# Interface swaps in a minibinder against an IPExxxVDY family protein

Target, an IPExxxVDY family protein from Catalimonadaceae (possibly one domain): MTISRELQVSIPCDFDLLGIVTPAREYKLAWSLNQSLGLKLAKSQDLVINFVNDRCIIISNFVFATSHCTFRLLKNKALSGSASDFLLPELKNLDYFLLIKNESDTFELDSYVSRLPTIDAVQSFTTINVNNLDNKENLLF

Starting binder, 67 residues: ERERRRFFNGLEFEYKGGIWTLTVTNSKSGNPTTFYLSDSFIEKLIEKAPDEEELFEFLERFFRRLQ

The two are predicted to dock like this:
């Protein structure tokens, strides 16, 4: 019987993901998000994502964490690794991701979605269904 | 123009609740993706486009590339 693990209602990727299109450099985008959304995104140590064939990629990120929420601004194009490597290659034309891992029951994603269009450093954005991603394991850091 | 909604070559451009959106349907999967356009981006596009037809052609080229 296939029971216990699959029947335990636990969501392994419990976060929201937004994709952002912009020509802005990451520090300008992070600053703009901080001012408009009331965040304190700060450059953090680069993420190293290892693959089974001894290949790795290095991804720039800005992080703001509280006791109940973590916000990450992730650059899709890798800083190093093979040429044209991306955090999510299936979405290679999205410049940045805003990943929101919320453990609070008062969080409302719509409050952020409604304010993003007013940010000059943002050209466009979309909400991403993580379950549809081929490479969602790259977001398990 | 008079309409707040336009369907063009598999794209749907709509103004609702003060926000411009563009919905692009993936030709392979048939799944739609909705992009929210910033105020500054749409203002620049309107300024650059010589007419409505060229505005929609640019939106099609730009956002299909994002699939």
């Amino acid at each position: 019987m296939t029971i216990s693990r699959e029947l335990q209602v636990s969501i392994p990727c419990d976060f929201d993901l937004l994709g952002i299109v912009t020509p802005a450099r990451e520090y300008k985008l992070a600053w703009s998000l901080n001012q408009s959304l009331g965040l304190k995104l700060a450059k953090s140590q680069d993420l190293v994502i290892n693959f089974v064939n001894d290949r790795c990629i290095i991804i720039s990120n800005f992080v703001f964490a509280t006791s109940h929420c973590t916000f990450r601004l992730l650059k899709n194009k890798a800083l190093s690794g093979s040429a044209s490597d991306f955090l999510l290659p299936e979405l290679k034309n999205l410049d940045y991701f805003l990943l929101i891992k919320n453990e609070s029951d008062t969080f409302e994603l719509d409050s952020y979605v409604s304010r993003l269009p007013t940010i000059d450093a943002v050209q466009s954005f979309t909400t991403i269904n993580v379950n549809n991603l081929d490479n969602k394991e790259n977001l398990l850091f | 123009e008079r309409e707040r909604r336009r369907f063009f070559n598999g794209l749907e451009f709509e103004y609702k609740g003060g926000i411009w959106t563009l919905t692009v349907t993936n030709s392979k999967s048939g799944n739609p993706t909705t992009f929210y356009l910033s105020d500054s981006f749409i203002e620049k596009l309107i300024e650059k486009a010589p007419d409505e037809e060229e505005l929609f052609e640019f939106l099609e080229r730009f956002f299909r590339r994002l699939q």

The site comprised the target's strand residues Val21 and Gln123 to Thr126, helical Pro117 and Thr118, and nearby loops including Asn93, Leu94 and Asp120. The binder's fourth strand paired with the target's strand, its first helix began beside Pro117, and its second helix reached Val21 and Asn93. All structures and binding effects here are computed estimates that await experimental testing.

Each mutant was built on the baseline, the best design up to that point. Swapped residues belong to the binder, and their contact partners to the target.

## Phe41Arg, Phe62His, Phe63Met and Leu66Phe

Compared with the baseline, the mutant carrying Phe41Arg, Phe62His, Phe63Met and Leu66Phe showed a large predicted loss of affinity. The original helical residues had packed against Gln123, Val21, Ser124 and Asn93. No reliable complex emerged, and no single swap could be blamed.

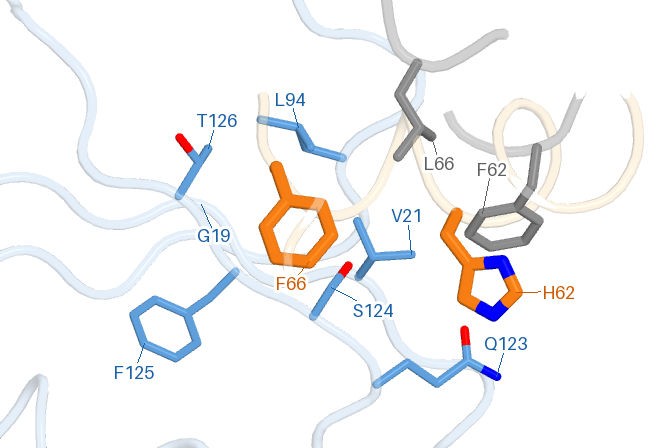
Leu66Phe and Phe62His overlaid on the baseline pose near Val21, Leu94 and Ser124, with old side chains gray, new ones orange and target residues blue. The close-ups each come from a single predicted structure, whose polar contacts are dashed; the text goes by what most predictions agree on, which may be fewer bonds.

## Thr34Asn, Tyr36Leu, Leu37Gln and Phe41Gln

The Thr34Asn, Tyr36Leu, Leu37Gln and Phe41Gln mutant looked like a much worse binder in the model, with no dependable placement. Thr34 and Tyr36 had made backbone hydrogen bonds with Thr126 and Phe125. Such bonds can survive side-chain changes, so lost hydrophobic packing was a plausible cause.

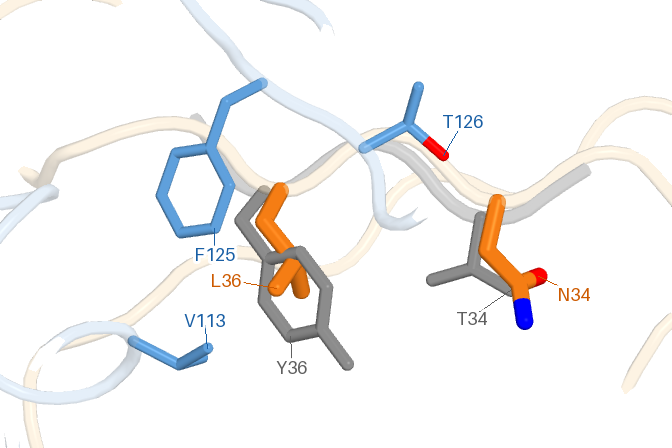
Tyr36Leu and Thr34Asn overlaid on the baseline pose near Phe125 and Thr126.

## Leu37Tyr

Leu37Tyr was expected to weaken binding. Both side chains only grazed Pro117, Gln123 and Ser124, while packing on Ser124 passed from the binder's Phe63 to Phe62. The larger ring may have displaced its neighbors without adding useful contact.

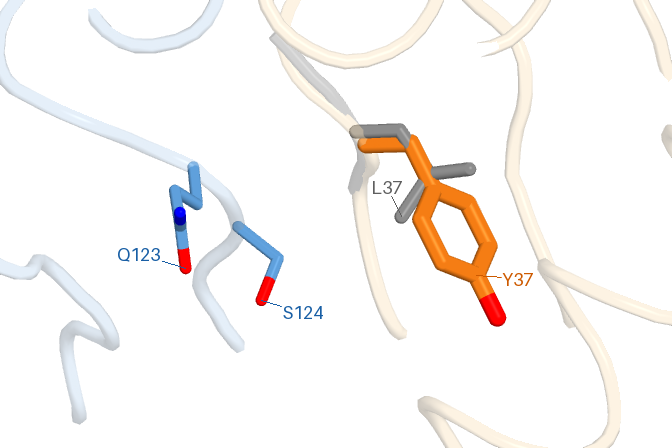
Leu37Tyr beside Gln123 and Ser124.

## Ile19Val, Phe35Ile, Tyr36Met and Ser40His

Ile19Val, Phe35Ile, Tyr36Met and Ser40His together were predicted to give a much poorer binder, whose pose was uncertain. The original residues had rested on Pro117, Thr126, Phe125 and Asp120, respectively. Removing both aromatic rings from the pairing strand may have contributed.

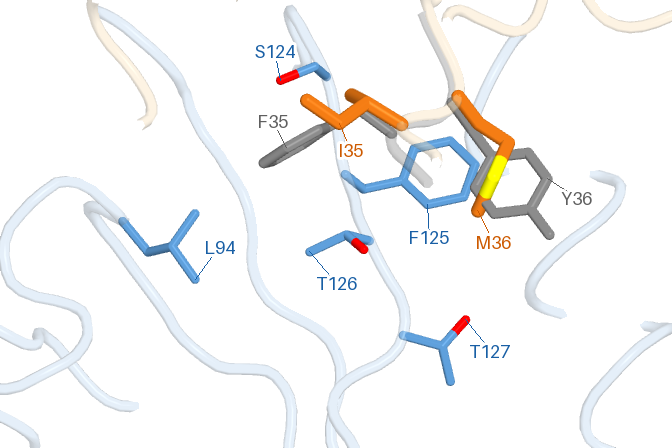
Tyr36Met and Phe35Ile near Ser124, Phe125 and Thr126.

## Phe35His, Tyr36Asp, Ser38Gly and Leu66Arg

For Phe35His, Tyr36Asp, Ser38Gly and Leu66Arg, the predicted outcome was a loss of affinity. His35 and Asp36 preserved their predecessors' contacts, and Arg66 added a salt bridge to Asp95 and a hydrogen bond to the Asn93 backbone, which Arg65 no longer bonded. Gly38 kept the backbone pairing with Gln123 but lost serine's packing and its side-chain bonds to the Val122 and Gln123 backbone. That loss may have outweighed the gains.

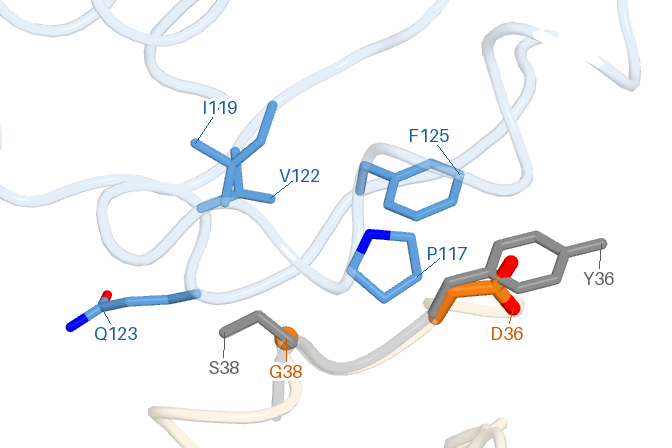
Ser38Gly and Tyr36Asp near Val122, Gln123 and Phe125.

## Phe41Gln

Relative to the baseline, Phe41Gln alone caused a large drop in computed affinity and left no credible pose. Phe41, in the first helix, had packed on Gln123. A flexible polar amide probably could not replace the ring's broad surface.

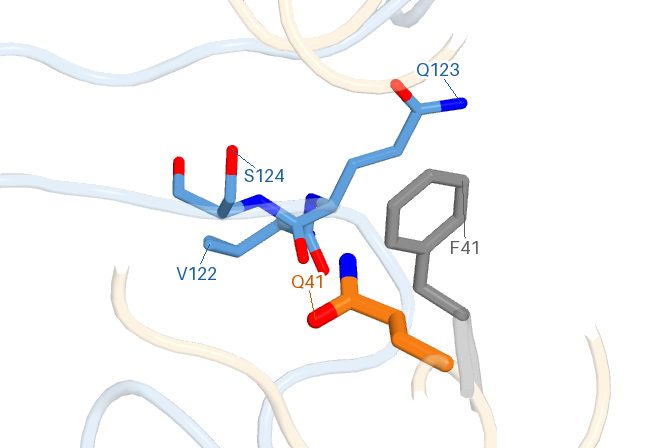
Phe41Gln overlaid on the baseline pose near Val122, Gln123 and Ser124.

## Arg65Val

The Arg65Val mutant was modelled as a far worse binder and could not be placed reliably. Arg65 had bonded to Asn93 through its backbone, so the contacts did not directly explain this. Valine, branched close to the backbone, may have destabilized the end of the second helix.

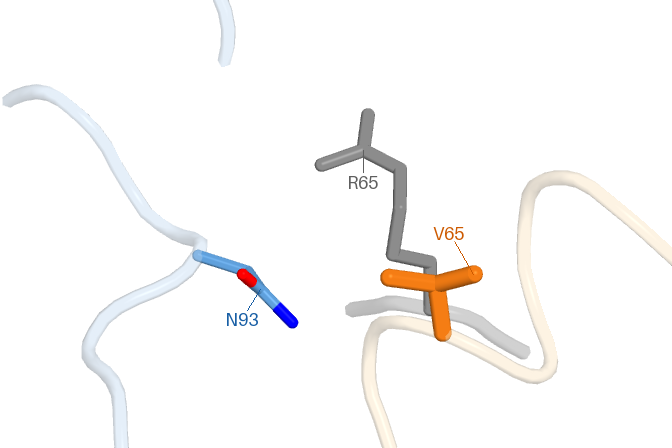
Arg65Val beside Asn93.

## Tyr36Leu, Ser40Pro, Phe62Tyr and Phe63Ser

Combining Tyr36Leu, Ser40Pro, Phe62Tyr and Phe63Ser was expected to weaken binding greatly. The original residues had touched Phe125, Asp120, Val21 and Ser124, and the mutant had no well-defined pose. A helical proline or the loss of Phe63's bulk could have disturbed the fold, but neither was isolated.

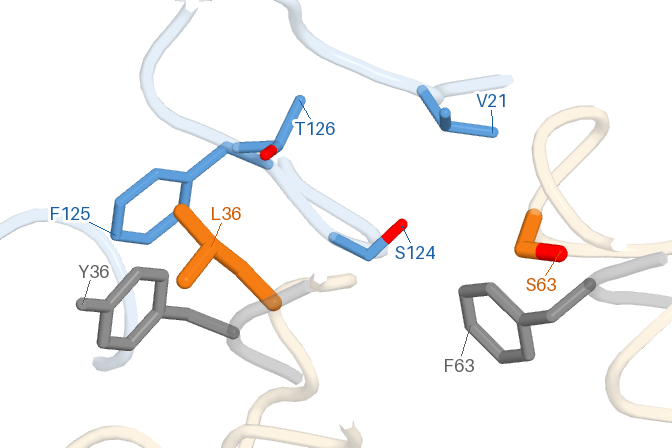
Tyr36Leu and Phe63Ser overlaid on the baseline pose near Val21, Ser124 and Phe125.

## Phe41Thr

Phe41Thr was predicted to yield a much poorer binder, without a trustworthy complex. Like glutamine, threonine removed the ring that had lain against Gln123. Together these mutants suggested a need for hydrophobic bulk, whether to cover the target or to support the binder's fold.

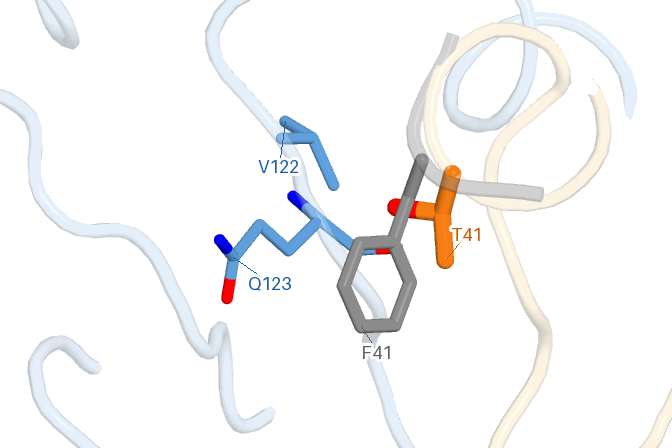
Phe41Thr near Val122 and Gln123.

## Phe35Lys, Leu37Val, Ser38Pro and Arg65Ile

For Phe35Lys, Leu37Val, Ser38Pro and Arg65Ile, the prediction was a large loss of affinity, with the pose unresolved. Proline lacks both the hydroxyl and the backbone NH available to Ser38 for bonding near Val122 and Gln123. Isoleucine also shares valine's branching at position 65, so several causes were possible.

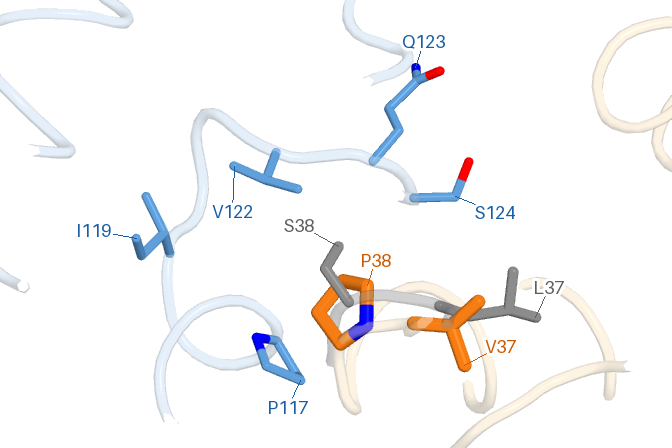
Ser38Pro and Leu37Val overlaid on the baseline pose near Pro117, Val122 and Gln123.

## Leu66Thr

Against the baseline, the binder carrying Leu66Thr showed a steep fall in predicted affinity and no convincing pose. Leu66 had packed on Val21 and Asn93, which the shorter, more polar threonine probably could not cover.

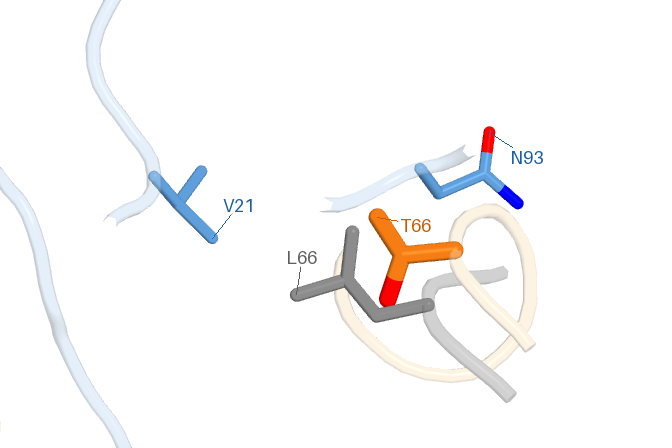
Leu66Thr overlaid on the baseline pose near Val21 and Asn93.

## Leu66Phe

The Leu66Phe mutant looked like a better binder in the model. The ring kept Asn93 and exchanged Val21 for Leu94. The binder's Phe35 gained packing on Leu94 and Ser124, and Arg65 on Asn93, although Phe63 left Ser124. The larger hydrophobic side chain apparently filled this patch better, suggesting that the other swaps had undermined the first mutant. Leu66Phe entered the baseline.

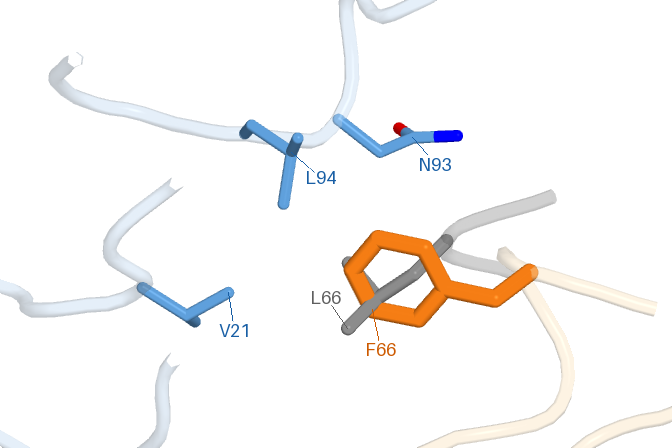
Leu66Phe near Val21, Asn93 and Leu94.

## Ser38Asp

Ser38Asp was expected to weaken binding sharply, and no reliable complex formed. Ser38 had fitted against Pro117 and Gln123 while bonding to the Val122 and Gln123 backbone. Aspartate is larger, charged and unable to donate a side-chain hydrogen bond, probably a poor match for nearby backbone carbonyls.

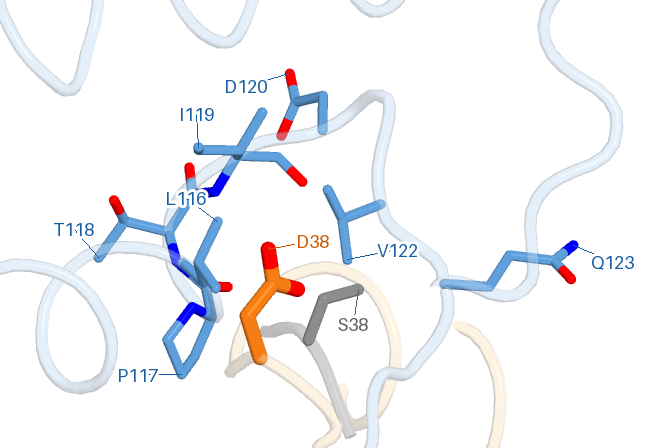
Ser38Asp overlaid on the baseline pose near Pro117, Val122 and Gln123.

## Phe35Gln

Phe35Gln was predicted to be roughly neutral. Glutamine kept the Thr126 contact and traded packing on Leu94 and Ser124 for a hydrogen bond to Ser124. The binder's Pro32 and Tyr36 replaced Thr33 against Thr126, and Pro32 also reached Leu91. The changes apparently balanced, and the baseline kept Phe35.

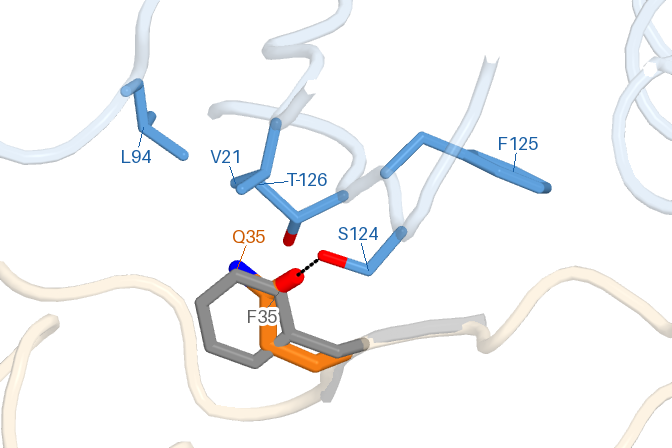
Phe35Gln near Leu94, Ser124 and Thr126.

## Asp39Tyr

For Asp39Tyr, the predicted outcome was a gain of affinity. Tyrosine retained the backbone hydrogen bond with Pro117 and added packing on Pro117 and Thr118, plausibly because aromatic rings sit well against proline. The binder's Ser40 also gained a hydrogen bond to Asp120, and Phe35 reached Val21. The swap was carried forward.

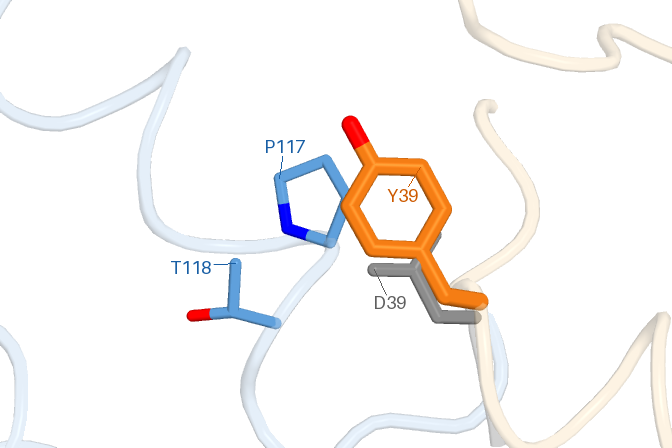
Asp39Tyr beside Pro117 and Thr118.

## Glu14His, Asn31Ala, Ser40Ala and Phe62Tyr

Compared with the baseline, the mutant carrying Glu14His, Asn31Ala, Ser40Ala and Phe62Tyr gained predicted affinity. Tyr62 left Val21, packed on Gln123 and hydrogen-bonded to Gln123 and Ser124. Ala40 still touched Asp120 but lost the hydrogen bond, and positions 14 and 31 made no lasting target contact before or after. The binder's Ile19 and Phe35 lost Pro117 and Val21, respectively. The tyrosine hydroxyl offered a plausible explanation but was not isolated. All four swaps joined the baseline.

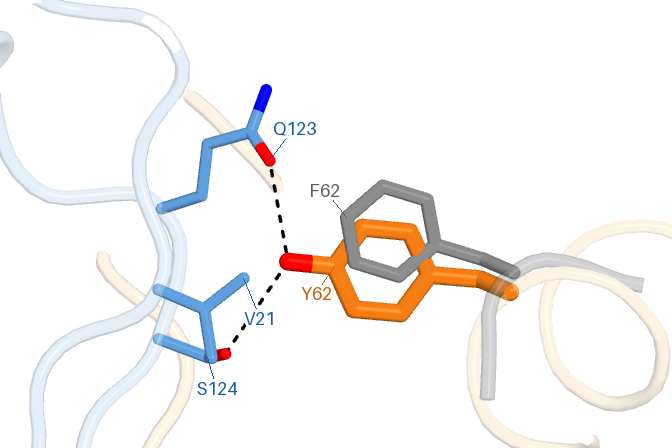
Phe62Tyr near Val21, Gln123 and Ser124.

## Phe35Val, Tyr36His, Leu37Ile and Phe41Met

The Phe35Val, Tyr36His, Leu37Ile and Phe41Met mutant was modelled as a much worse binder, lacking a dependable pose. It altered the strand facing Ser124 to Thr126 and removed the ring against Gln123. The result agreed with earlier losses at position 41, although the strand swaps could also have contributed.

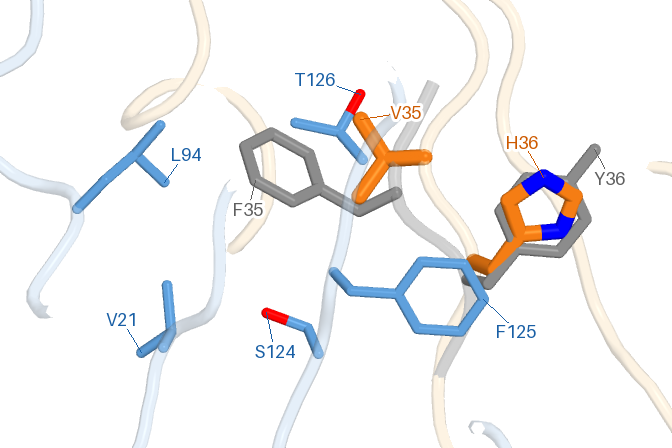
Phe35Val and Tyr36His near Leu94, Ser124, Phe125 and Thr126.

## Glu54Asp

Glu54Asp was expected to leave binding essentially unchanged. Neither residue at this position in the second helix made persistent target contact, and the charge was conserved. The baseline kept Glu54.

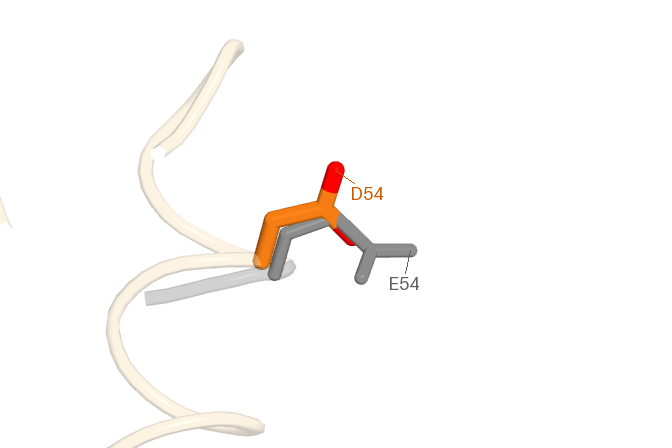
Glu54Asp, with no target residue close enough to be drawn.

## Final design and requirements of the site

The best design combined Glu14His, Asn31Ala, Asp39Tyr, Ser40Ala, Phe62Tyr and Leu66Phe. It was predicted to bind far better than the starting design, through a confidently modelled interface.

Final sequence: ERERRRFFNGLEFHYKGGIWTLTVTNSKSGAPTTFYLSYAFIEKLIEKAPDEEELFEFLERYFRRFQ

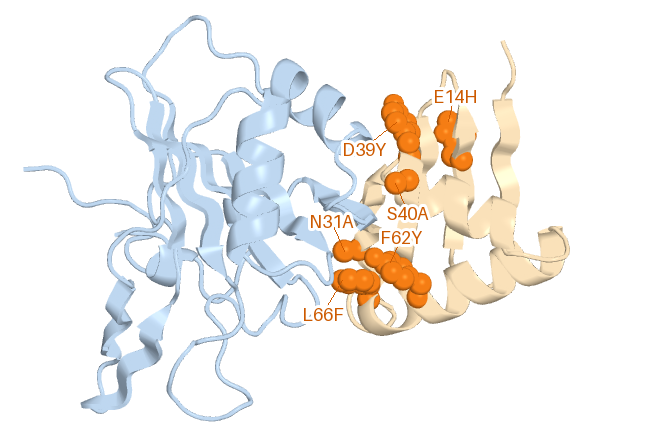
The final complex, with the target pale blue, the binder pale orange and the side chains that differ from the start as orange spheres.

The predictions favored a binder strand whose backbone bonded to the target's Thr126, Phe125 and Gln123 through positions 34, 36 and 38. A small hydrogen-bond donor, serine, suited position 38, while position 35 accepted phenylalanine or glutamine. Aromatic side chains were favored around this strand: Tyr39 on Pro117 and Thr118, Phe41 on Gln123, and Phe66 on Asn93 and Leu94, with Val21 also touching it in the final model. Tyr62 added hydrogen bonds to Gln123 and Ser124, though its benefit was seen only in combination.

The same predictions argued against tyrosine at binder position 37, aspartate at 38, smaller polar residues at 41, valine in place of Arg65 and threonine at 66. Overall, they favored intact strand pairing flanked by aromatic packing.